The target was a CENP-V/GFA domain-containing protein.

Target sequence: MIKGQCLCGAIQYEYLGEIEQSILCYCQHCKLAQGSVAGWNSPLDQSKFRIVQGIKYLKEYFHTEHKARVFCMECASPIYSYRKDLAGVIRLRLGTVTEGSIPAPTEEFFTEQKPDFLDIKK

Starting antibody Fv, numbered sequentially along each chain: VH: QVQLVQSGAEVKKPGSSVKVSCKASGYSFSRQVIHWVRQAPGQGLEWMGEILPGYGKTDYNQRFKGRVTITADESTSTAYMELSSLRSEDTAVYYCAREGGSPFPGLDIWGQGTLVTVSS VL: DIVMTQTPLSLSVTPGQPASISCRSSQSIKAILGQIFLHWYLQKPGQSPQLLIYEVSNRFSGVPDRFSGSGSGTDFTLKISRVEAEDVGVYYCMQMFSSPYTFGQGTKLEIK

Co-folded model of the target and the binder:
């Protein structure tokens, strides 16, 4: 089982499954939406995803007619996104996960927009 | 054991204030919302407001027109509800209750209740 | 405010017989992803309320399976398949979707 929350803790969620895909997206929209070098997401079965505290603090922003980005209206933490034209799937912001296993990235998108400094060996 | 233990019954005069305490034990006080609910004699339940102790975020039922103040002290794991400008219609049992979150949303643990009697 | 309306307000049942309680919300309490924040509580005589059913149909820990909840949209039902003496008390539905959170008026269950 996966558990997570927003920064302020007002929103808490759980996922009654496992994270099977770990996706890094370097497109400009993901960078702008999350204020980061990439979006880090997983497509999840919506029927297994539950808001367990703070539903009233969830706010939608429709980037396009069909795509919504959902965040905490109190602390701005992005939680998930979904498409109105793709039923049954949400894309969880894996940086909000506090309990459970997340695999190493299994897919990368828009790698031509990946910052060079992310390849620095540690 | 998860518990919410409230302060004892109080008798108050109209126009005064009351402050009811709710001491939590057995769980992470800072992470879960505490709610306040009242019940007038022979009547139903009425939600008054809530606090998330770790953040201090409150939300109030506007029916009380700013007469209710909810606070929390993390060092003692205690939530407080203060109701000011008391009226006879404020005579009720006042409950604190925890929002369960995972795995059980809803108000899963309740205090024993505190009777506040407002009489002249 | 979302008004929660319960029917009946009082119910007298012979032991072993079924009981059914209706709760209606004045507007939808269904979240973006389909969760419905409708909970049921039982207040036994002289006690604090206790959680019975969460999110329409899920039994809280230790609640007997003779209790079931159903519904969608704005119309919800709590059923007791076989009423027992320990089921006496006042049943409340509650929405926890939109502030202020609101309860139904309560349904008093008594044994005939």
């Amino acid at each position: 089982m996966i558990k997570g929350q927003c920064l302020c803790g007002a929103i808490q969620y759980e996922y009654l499954g496992e994270i099977e895909q770990s996706i890094l997206c370097y497109c400009q929209h993901c960078k702008l939406a999350q204020g980061s070098v990439a979006g880090w997401n997983s497509p999840l079965d919506q029927s297994k995803f539950r808001i367990v505290q703070g539903i009233k603090y969830l706010k939608e922003y429709f980037h396009t007619e069909h795509k919504a980005r959902v965040f905490c209206m109190e602390c701005a933490s992005p939680i998930y996104s979904y498409r109105k034209d793709l039923a049954g799937v949400i894309r969880l912001r894996l940086g909000t996960v506090t309990e459970g296993s997340i695999p190493a990235p299994t897919e990368e998108f828009f790698t031509e927009q990946k910052p060079d400094f992310l390849d620095i060996k540690k | 054991q998860v518990q919410l233990v409230q302060s004892g019954a109080e008798v108050k005069k109209p126009g005064s204030s009351v402050k009811v305490s709710c001491k939590a034990s057995g769980y992470s006080f800072s992470r879960q919302v505490i709610h306040w609910v009242r019940q007038a004699p022979g009547q139903g339940l009425e939600w008054m407001g809530e606090i998330l102790p770790g953040y201090g975020k409150t939300d109030y039922n506007q029916r009380f027109k700013g007469r209710v103040t909810i606070t929390a002290d993390e060092s003692t794991s205690t939530a407080y509800m203060e109701l000011s400008s008391l009226r006879s219609e404020d005579t009720a049992v006042y409950y604190c209750a925890r929002e369960g979150g995972s795995p059980f949303p809803g108000l899963d643990i309740w205090g024993q209740g505190t009777l506040v009697t407002v009489s002249s | 405010d979302i008004v929660m309306t319960q029917t009946p307000l009082s119910l007298s049942v012979t032991p072993g017989q079924p009981a059914s309680i209706s709760c209606r919300s004045s507007q939808s309490i269904k979240a973006i992803l389909g969760q419905i924040f409708l909970h049921w509580y039982l207040q036994k005589p002289g006690q604090s309320p206790q959680l019975l059913i969460y999110e329409v149909s899920n039994r809280f820990s230790g609640v007997p399976d003779r209790f079931s909840g159903s519904g969608s949209g704005t119309d919800f039902t709590l059923k007791i398949s076989r009423v027992e003496a320990e089921d006496v008390g006042v049943y409340y539905c509650m929405q926890m979707f939109s502030s202020p959170y609101t309860f139904g008026q309560g349904t008093k269950l008594e044994i005939k």

All structures and binding effects described here were computed predictions, not measurements.

## Round 1

Heavy-chain K57Y and light-chain E55Q were introduced into the starting design, the first reference. The lysine had lain against target Y57 and formed a salt bridge with target E74, while the glutamate had paired with target R50. The substitutions appeared to impair predicted binding severely and were discarded. The variant could not be placed reliably on the target. Removing two charge pairs was a plausible cause, but their contributions could not be separated.

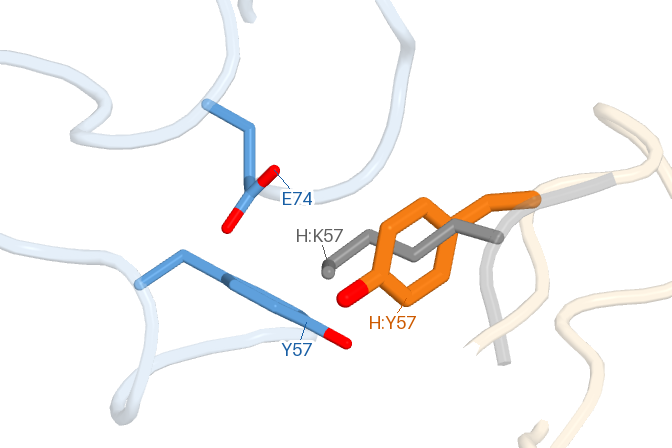
Heavy-chain K57Y is shown with the old side chain in gray, the new one in orange and target Y57 and E74 in blue. The close-ups each come from a single predicted structure, whose polar contacts are dashed; a bond that most other predictions lack is treated as absent in the text.

## Round 2

Light-chain Q35L and F97D were combined. Q35 had contacted target R50 and I51, hydrogen-bonding to the I51 backbone, and F97 had rested on target I55. The pair was a large loss for predicted binding and was dropped. No dependable binding mode emerged. Leucine cannot make that hydrogen bond, and aspartate would put a charge beside a hydrophobic residue, so either could have been responsible.

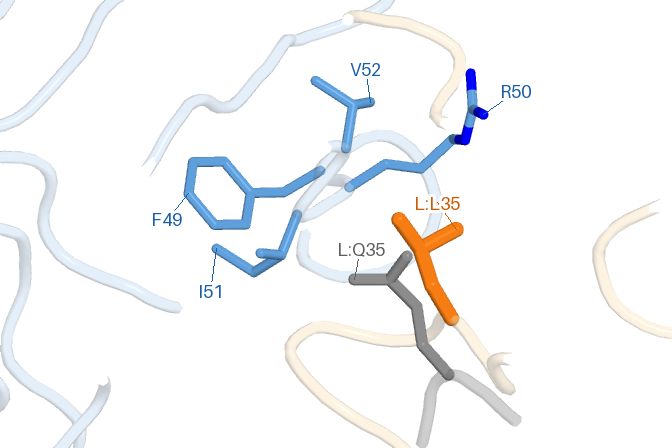
Light-chain Q35L is overlaid on the reference pose beside target F49, R50, I51 and V52.

## Round 3

Heavy-chain D59Y replaced an aspartate that had formed a salt bridge with target K56. Computed binding decreased, and the reference was retained. The tyrosine lay against target K56 and Y57 and hydrogen-bonded to target E74, but other binder residues lost contacts with target V52, I55 and Y57. The ring's new interactions apparently did not make up for the missing charge pair and packing.

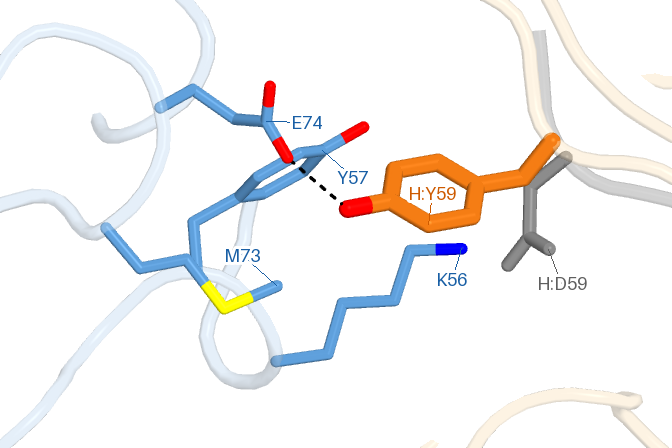
Heavy-chain D59Y is shown with target K56, Y57, M73 and E74.

## Round 4

Heavy-chain Y55V was paired with light-chain S99W. The tyrosine had contacted target C8, and the serine had only grazed target K56. The predicted effect on binding was unfavorable, and neither was kept. Valine still reached target C8 and tryptophan met target K56, but heavy-chain K57 lost its salt bridge and light-chain F97 left target I55. The bulky tryptophan may have displaced its neighbors, or valine may have covered C8 less well.

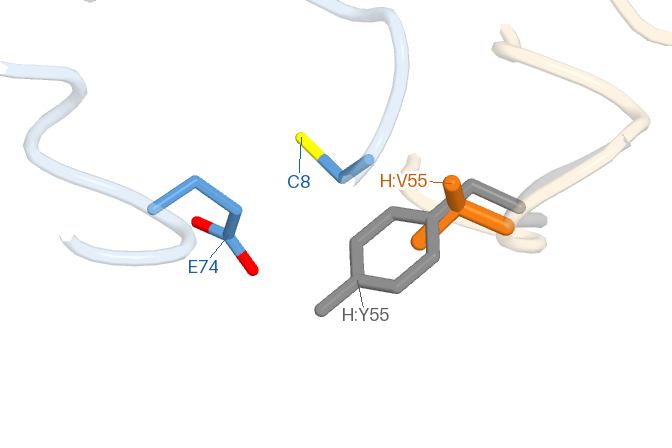
Heavy-chain Y55V is shown beside target C8 and E74.

## Round 5

Heavy-chain S102D and light-chain F97Y altered a serine hydrogen-bonded to target E14 and the ring resting on target I55. Of the reference and the variant, the reference was by far the better predicted binder and was retained. The variant's position on the target was uncertain. Repulsion between the aspartate and target E14 was a likely factor, although the tyrosine hydroxyl could also have been costly.

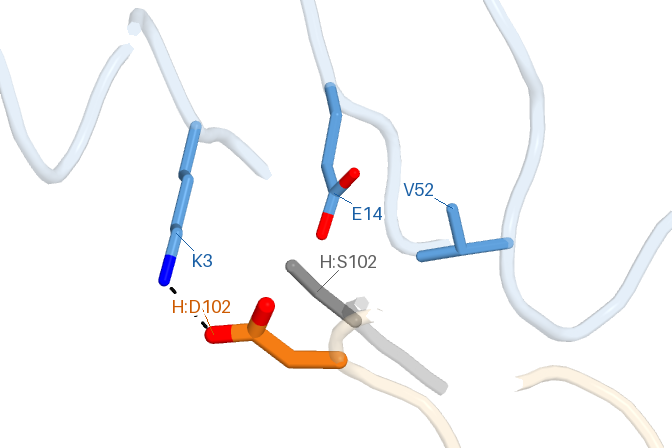
Heavy-chain S102D is shown with target K3, E14 and V52.

## Round 6

Light-chain A31S added a hydroxyl to a CDR-L1 residue that had touched target I55. Introduced into the reference, it tightened predicted binding and was carried forward. Serine kept the contact, light-chain L33 exchanged target I90 for I51, and heavy-chain P105 lost target V52. A small loop adjustment may have helped, but the contacts did not clearly explain the gain.

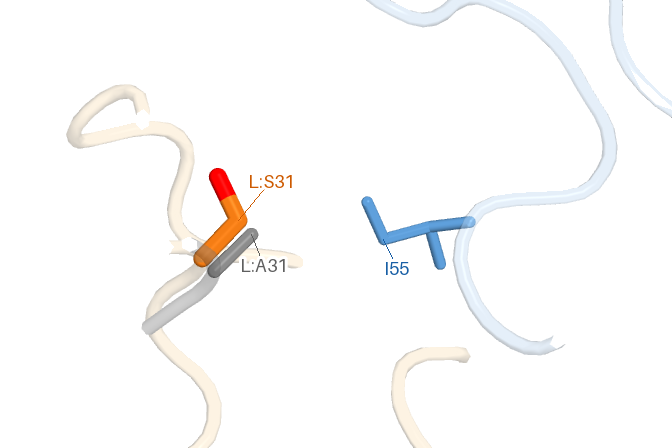
Light-chain A31S is shown next to target I55.

## Round 7

Light-chain E55Y replaced the CDR-L2 glutamate paired with target R50. It appeared to weaken modelled binding greatly and was not adopted. No reliable complex was obtained. Because this substitution stood alone, it suggested that the salt bridge was an important anchor, consistent with round 1.

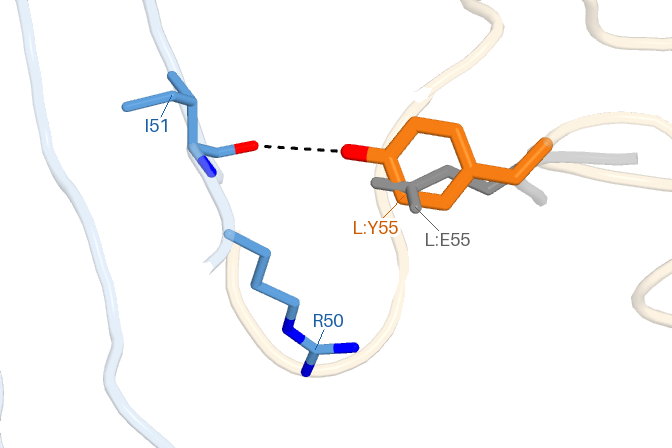
Light-chain E55Y is shown with target R50 and I51.

## Round 8

Light-chain F37I and F97T replaced two aromatic rings that had both lain against target I55. Together they were a loss for predicted binding, leaving the reference unchanged. Isoleucine maintained the contact, whereas threonine only brushed target I55 and K56. Light-chain I32 and Q35 gained contacts with target L58 and I55, respectively, but thinner hydrophobic cover around I55 probably outweighed such gains.

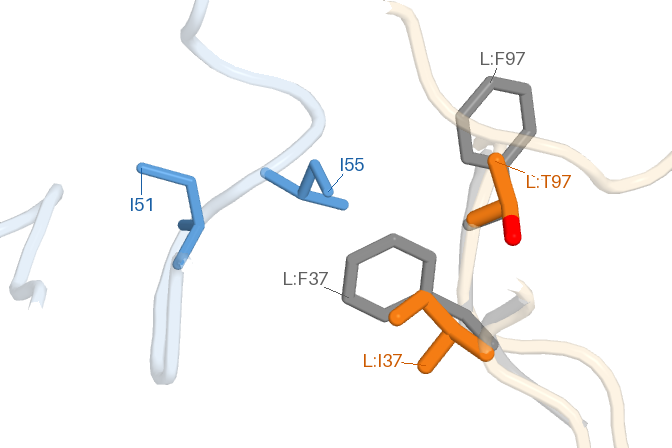
Light-chain F37I and F97T are shown with target I51 and I55.

## Round 9

Heavy-chain D59F was combined with light-chain L33M. The aspartate had paired with target K56, and the leucine had sat among target Q46, F49, I51 and Y80. Computed binding decreased sharply, and both were discarded. Phenylalanine contacted target K56, Y57 and M73, while methionine occupied much the same site as leucine, reaching target I90 instead of I51. As in round 3, the lost salt bridge was a likely cause, though a cost from methionine could not be excluded.

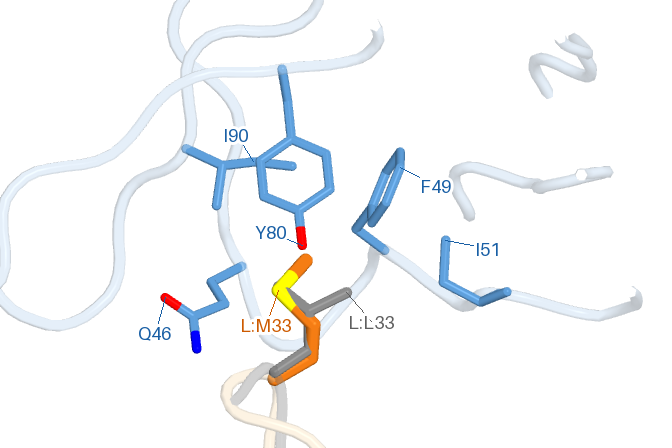
Light-chain L33M is shown among target Q46, F49, I51, Y80 and I90.

## Round 10

Heavy-chain V33F accompanied light-chain I32E. The valine had met target Q53 through packing and a backbone hydrogen bond, and the isoleucine had touched target E60 and Y82. The predicted effect on binding was favorable, and the variant became the reference. Phenylalanine spanned target A10, Q53 and Y57, and heavy-chain R31 gained a backbone hydrogen bond to target Q53. The new glutamate sat near the like-charged target E60, so the ring's broader packing seemed the likelier benefit, although neither substitution was tested alone.

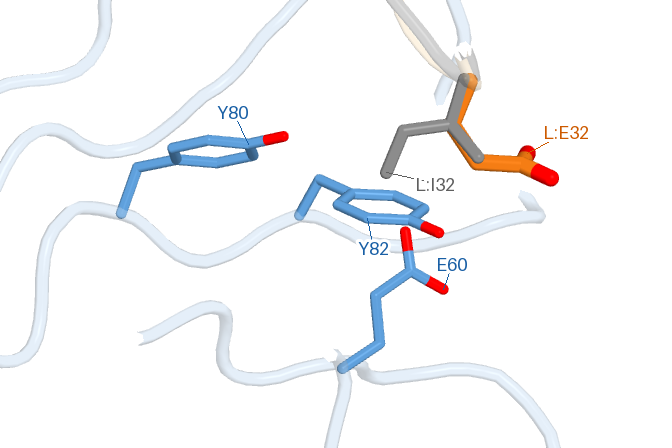
Light-chain I32E is shown with target E60, Y80 and Y82.

## Round 11

Heavy-chain F33Y and light-chain L33G altered the ring spanning target A10, Q53 and Y57 and the leucine contacting target Q46, F49 and Y80. Of the two designs, the reference was predicted to bind better and remained in place. Tyrosine preserved the ring's contacts and hydrogen-bonded to the target A10 backbone, although heavy-chain L52 lost its contact with that residue. Glycine scarcely reached target Q46, suggesting that vacating the leucine's site was the main cost.

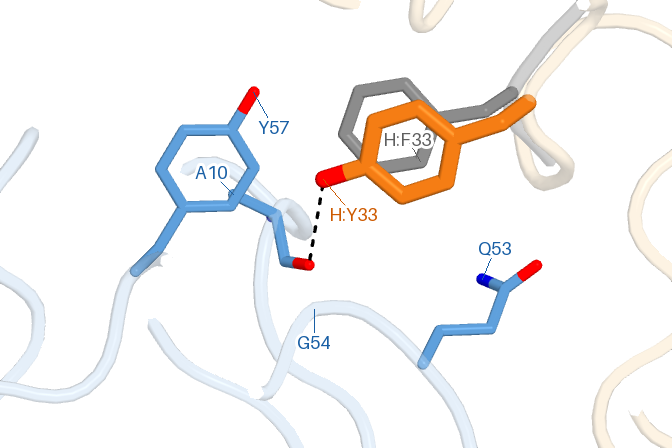
Heavy-chain F33Y is shown with target A10, Q53, G54 and Y57.

## Round 12

Heavy-chain E99Q was paired with light-chain F97L. The glutamate had made marginal contact with target Q53 and G54, and the phenylalanine had covered target I55. Built into the reference, the substitutions roughly preserved predicted binding and were not carried forward. Glutamine remained marginal, and leucine still met target I55, suggesting that a sizeable aliphatic side chain could stand in for the ring.

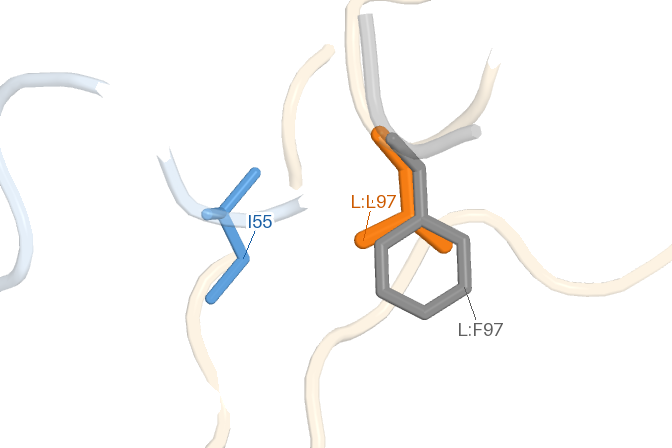
Light-chain F97L is shown beside target I55.

## Round 13

Heavy-chain P103Y and light-chain L33I replaced a proline that had grazed target R50 and the leucine lying against target Q46, F49 and Y80. They appeared to have little effect on computed binding, and the reference stood. Tyrosine found no consistent partner on the target, while isoleucine kept the leucine's contacts and made a backbone hydrogen bond to target Q46. That site seemed to accept either branched hydrophobic residue.

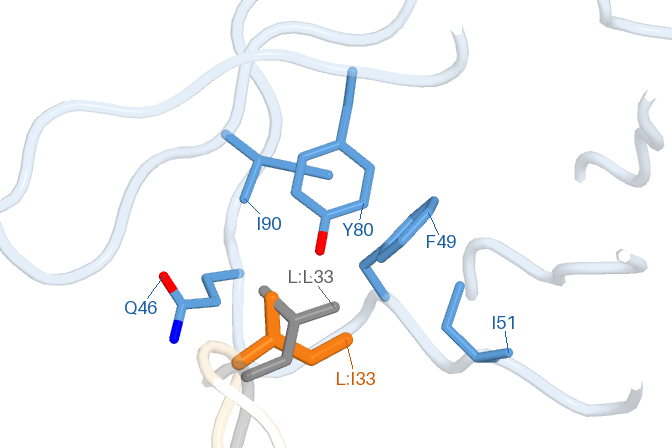
Light-chain L33I is shown among target Q46, F49, I51, Y80 and I90.

## Round 14

Heavy-chain K57I and E99F removed two charged residues. The lysine had contacted target Y57 and paired with target E74, while the glutamate had only skimmed target Q53 and G54. The combination was a gain for predicted binding and became the reference. Isoleucine lay against target C8, Y57 and E74, phenylalanine rested on target Q53, and heavy-chain S102 shifted its packing from target E14 to V52. Added nonpolar contact probably outweighed the lost salt bridge, but neither substitution could be credited individually.

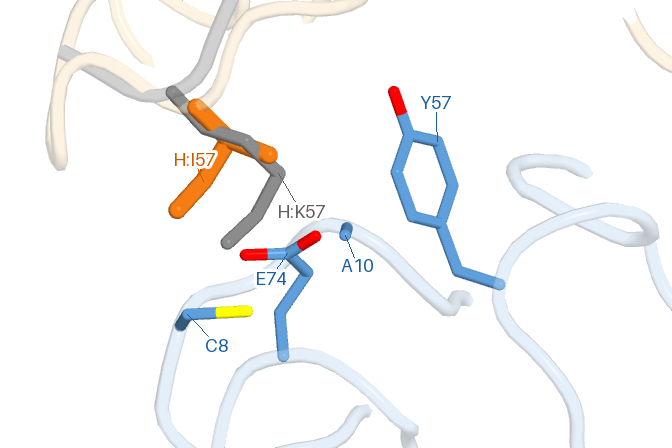
Heavy-chain K57I is shown with target C8, A10, Y57 and E74.

## Final design

The best design carried heavy-chain V33F, K57I and E99F with light-chain A31S and I32E. It was predicted to bind far better than the starting design, and its interface was modelled with confidence.

Final sequence: VH: QVQLVQSGAEVKKPGSSVKVSCKASGYSFSRQFIHWVRQAPGQGLEWMGEILPGYGITDYNQRFKGRVTITADESTSTAYMELSSLRSEDTAVYYCARFGGSPFPGLDIWGQGTLVTVSS VL: DIVMTQTPLSLSVTPGQPASISCRSSQSIKSELGQIFLHWYLQKPGQSPQLLIYEVSNRFSGVPDRFSGSGSGTDFTLKISRVEAEDVGVYYCMQMFSSPYTFGQGTKLEIK

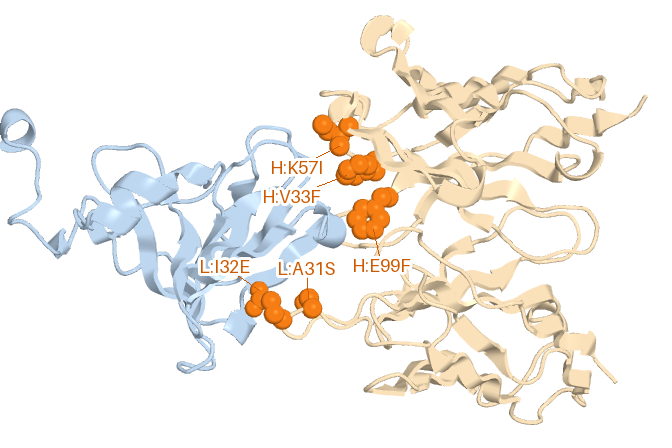
The final complex is shown with the target in pale blue, the binder in pale orange and the substituted side chains as orange spheres.

## What the predictions favored

The predictions favored acidic residues opposite the target's basic side chains: light-chain E55 against target R50, and heavy-chain D59, alongside the unvaried heavy-chain E50, against target K56. The salt bridge to target E74, by contrast, was dispensable in the final design.

Hydrophobic bulk was favored at heavy-chain positions 33, 57 and 99, which together covered target C8, A10, Q53 and Y57. In the light chain, leucine or isoleucine at position 33 suited the site around target F49 and Y80. Target I55 was best covered by light-chain S31, F37 and either phenylalanine or leucine at position 97. Neutral polar residues supplied hydrogen bonds, notably light-chain Q35 to the target I51 backbone and heavy-chain S102 to target E14.

The clearest change to avoid was trading light-chain E55 or heavy-chain D59 for an aromatic ring. On the weaker evidence of paired substitutions, the predictions also disfavored glycine at light-chain position 33, polar residues at light-chain position 97, loss of the light-chain Q35 amide, and an acidic residue facing target E14.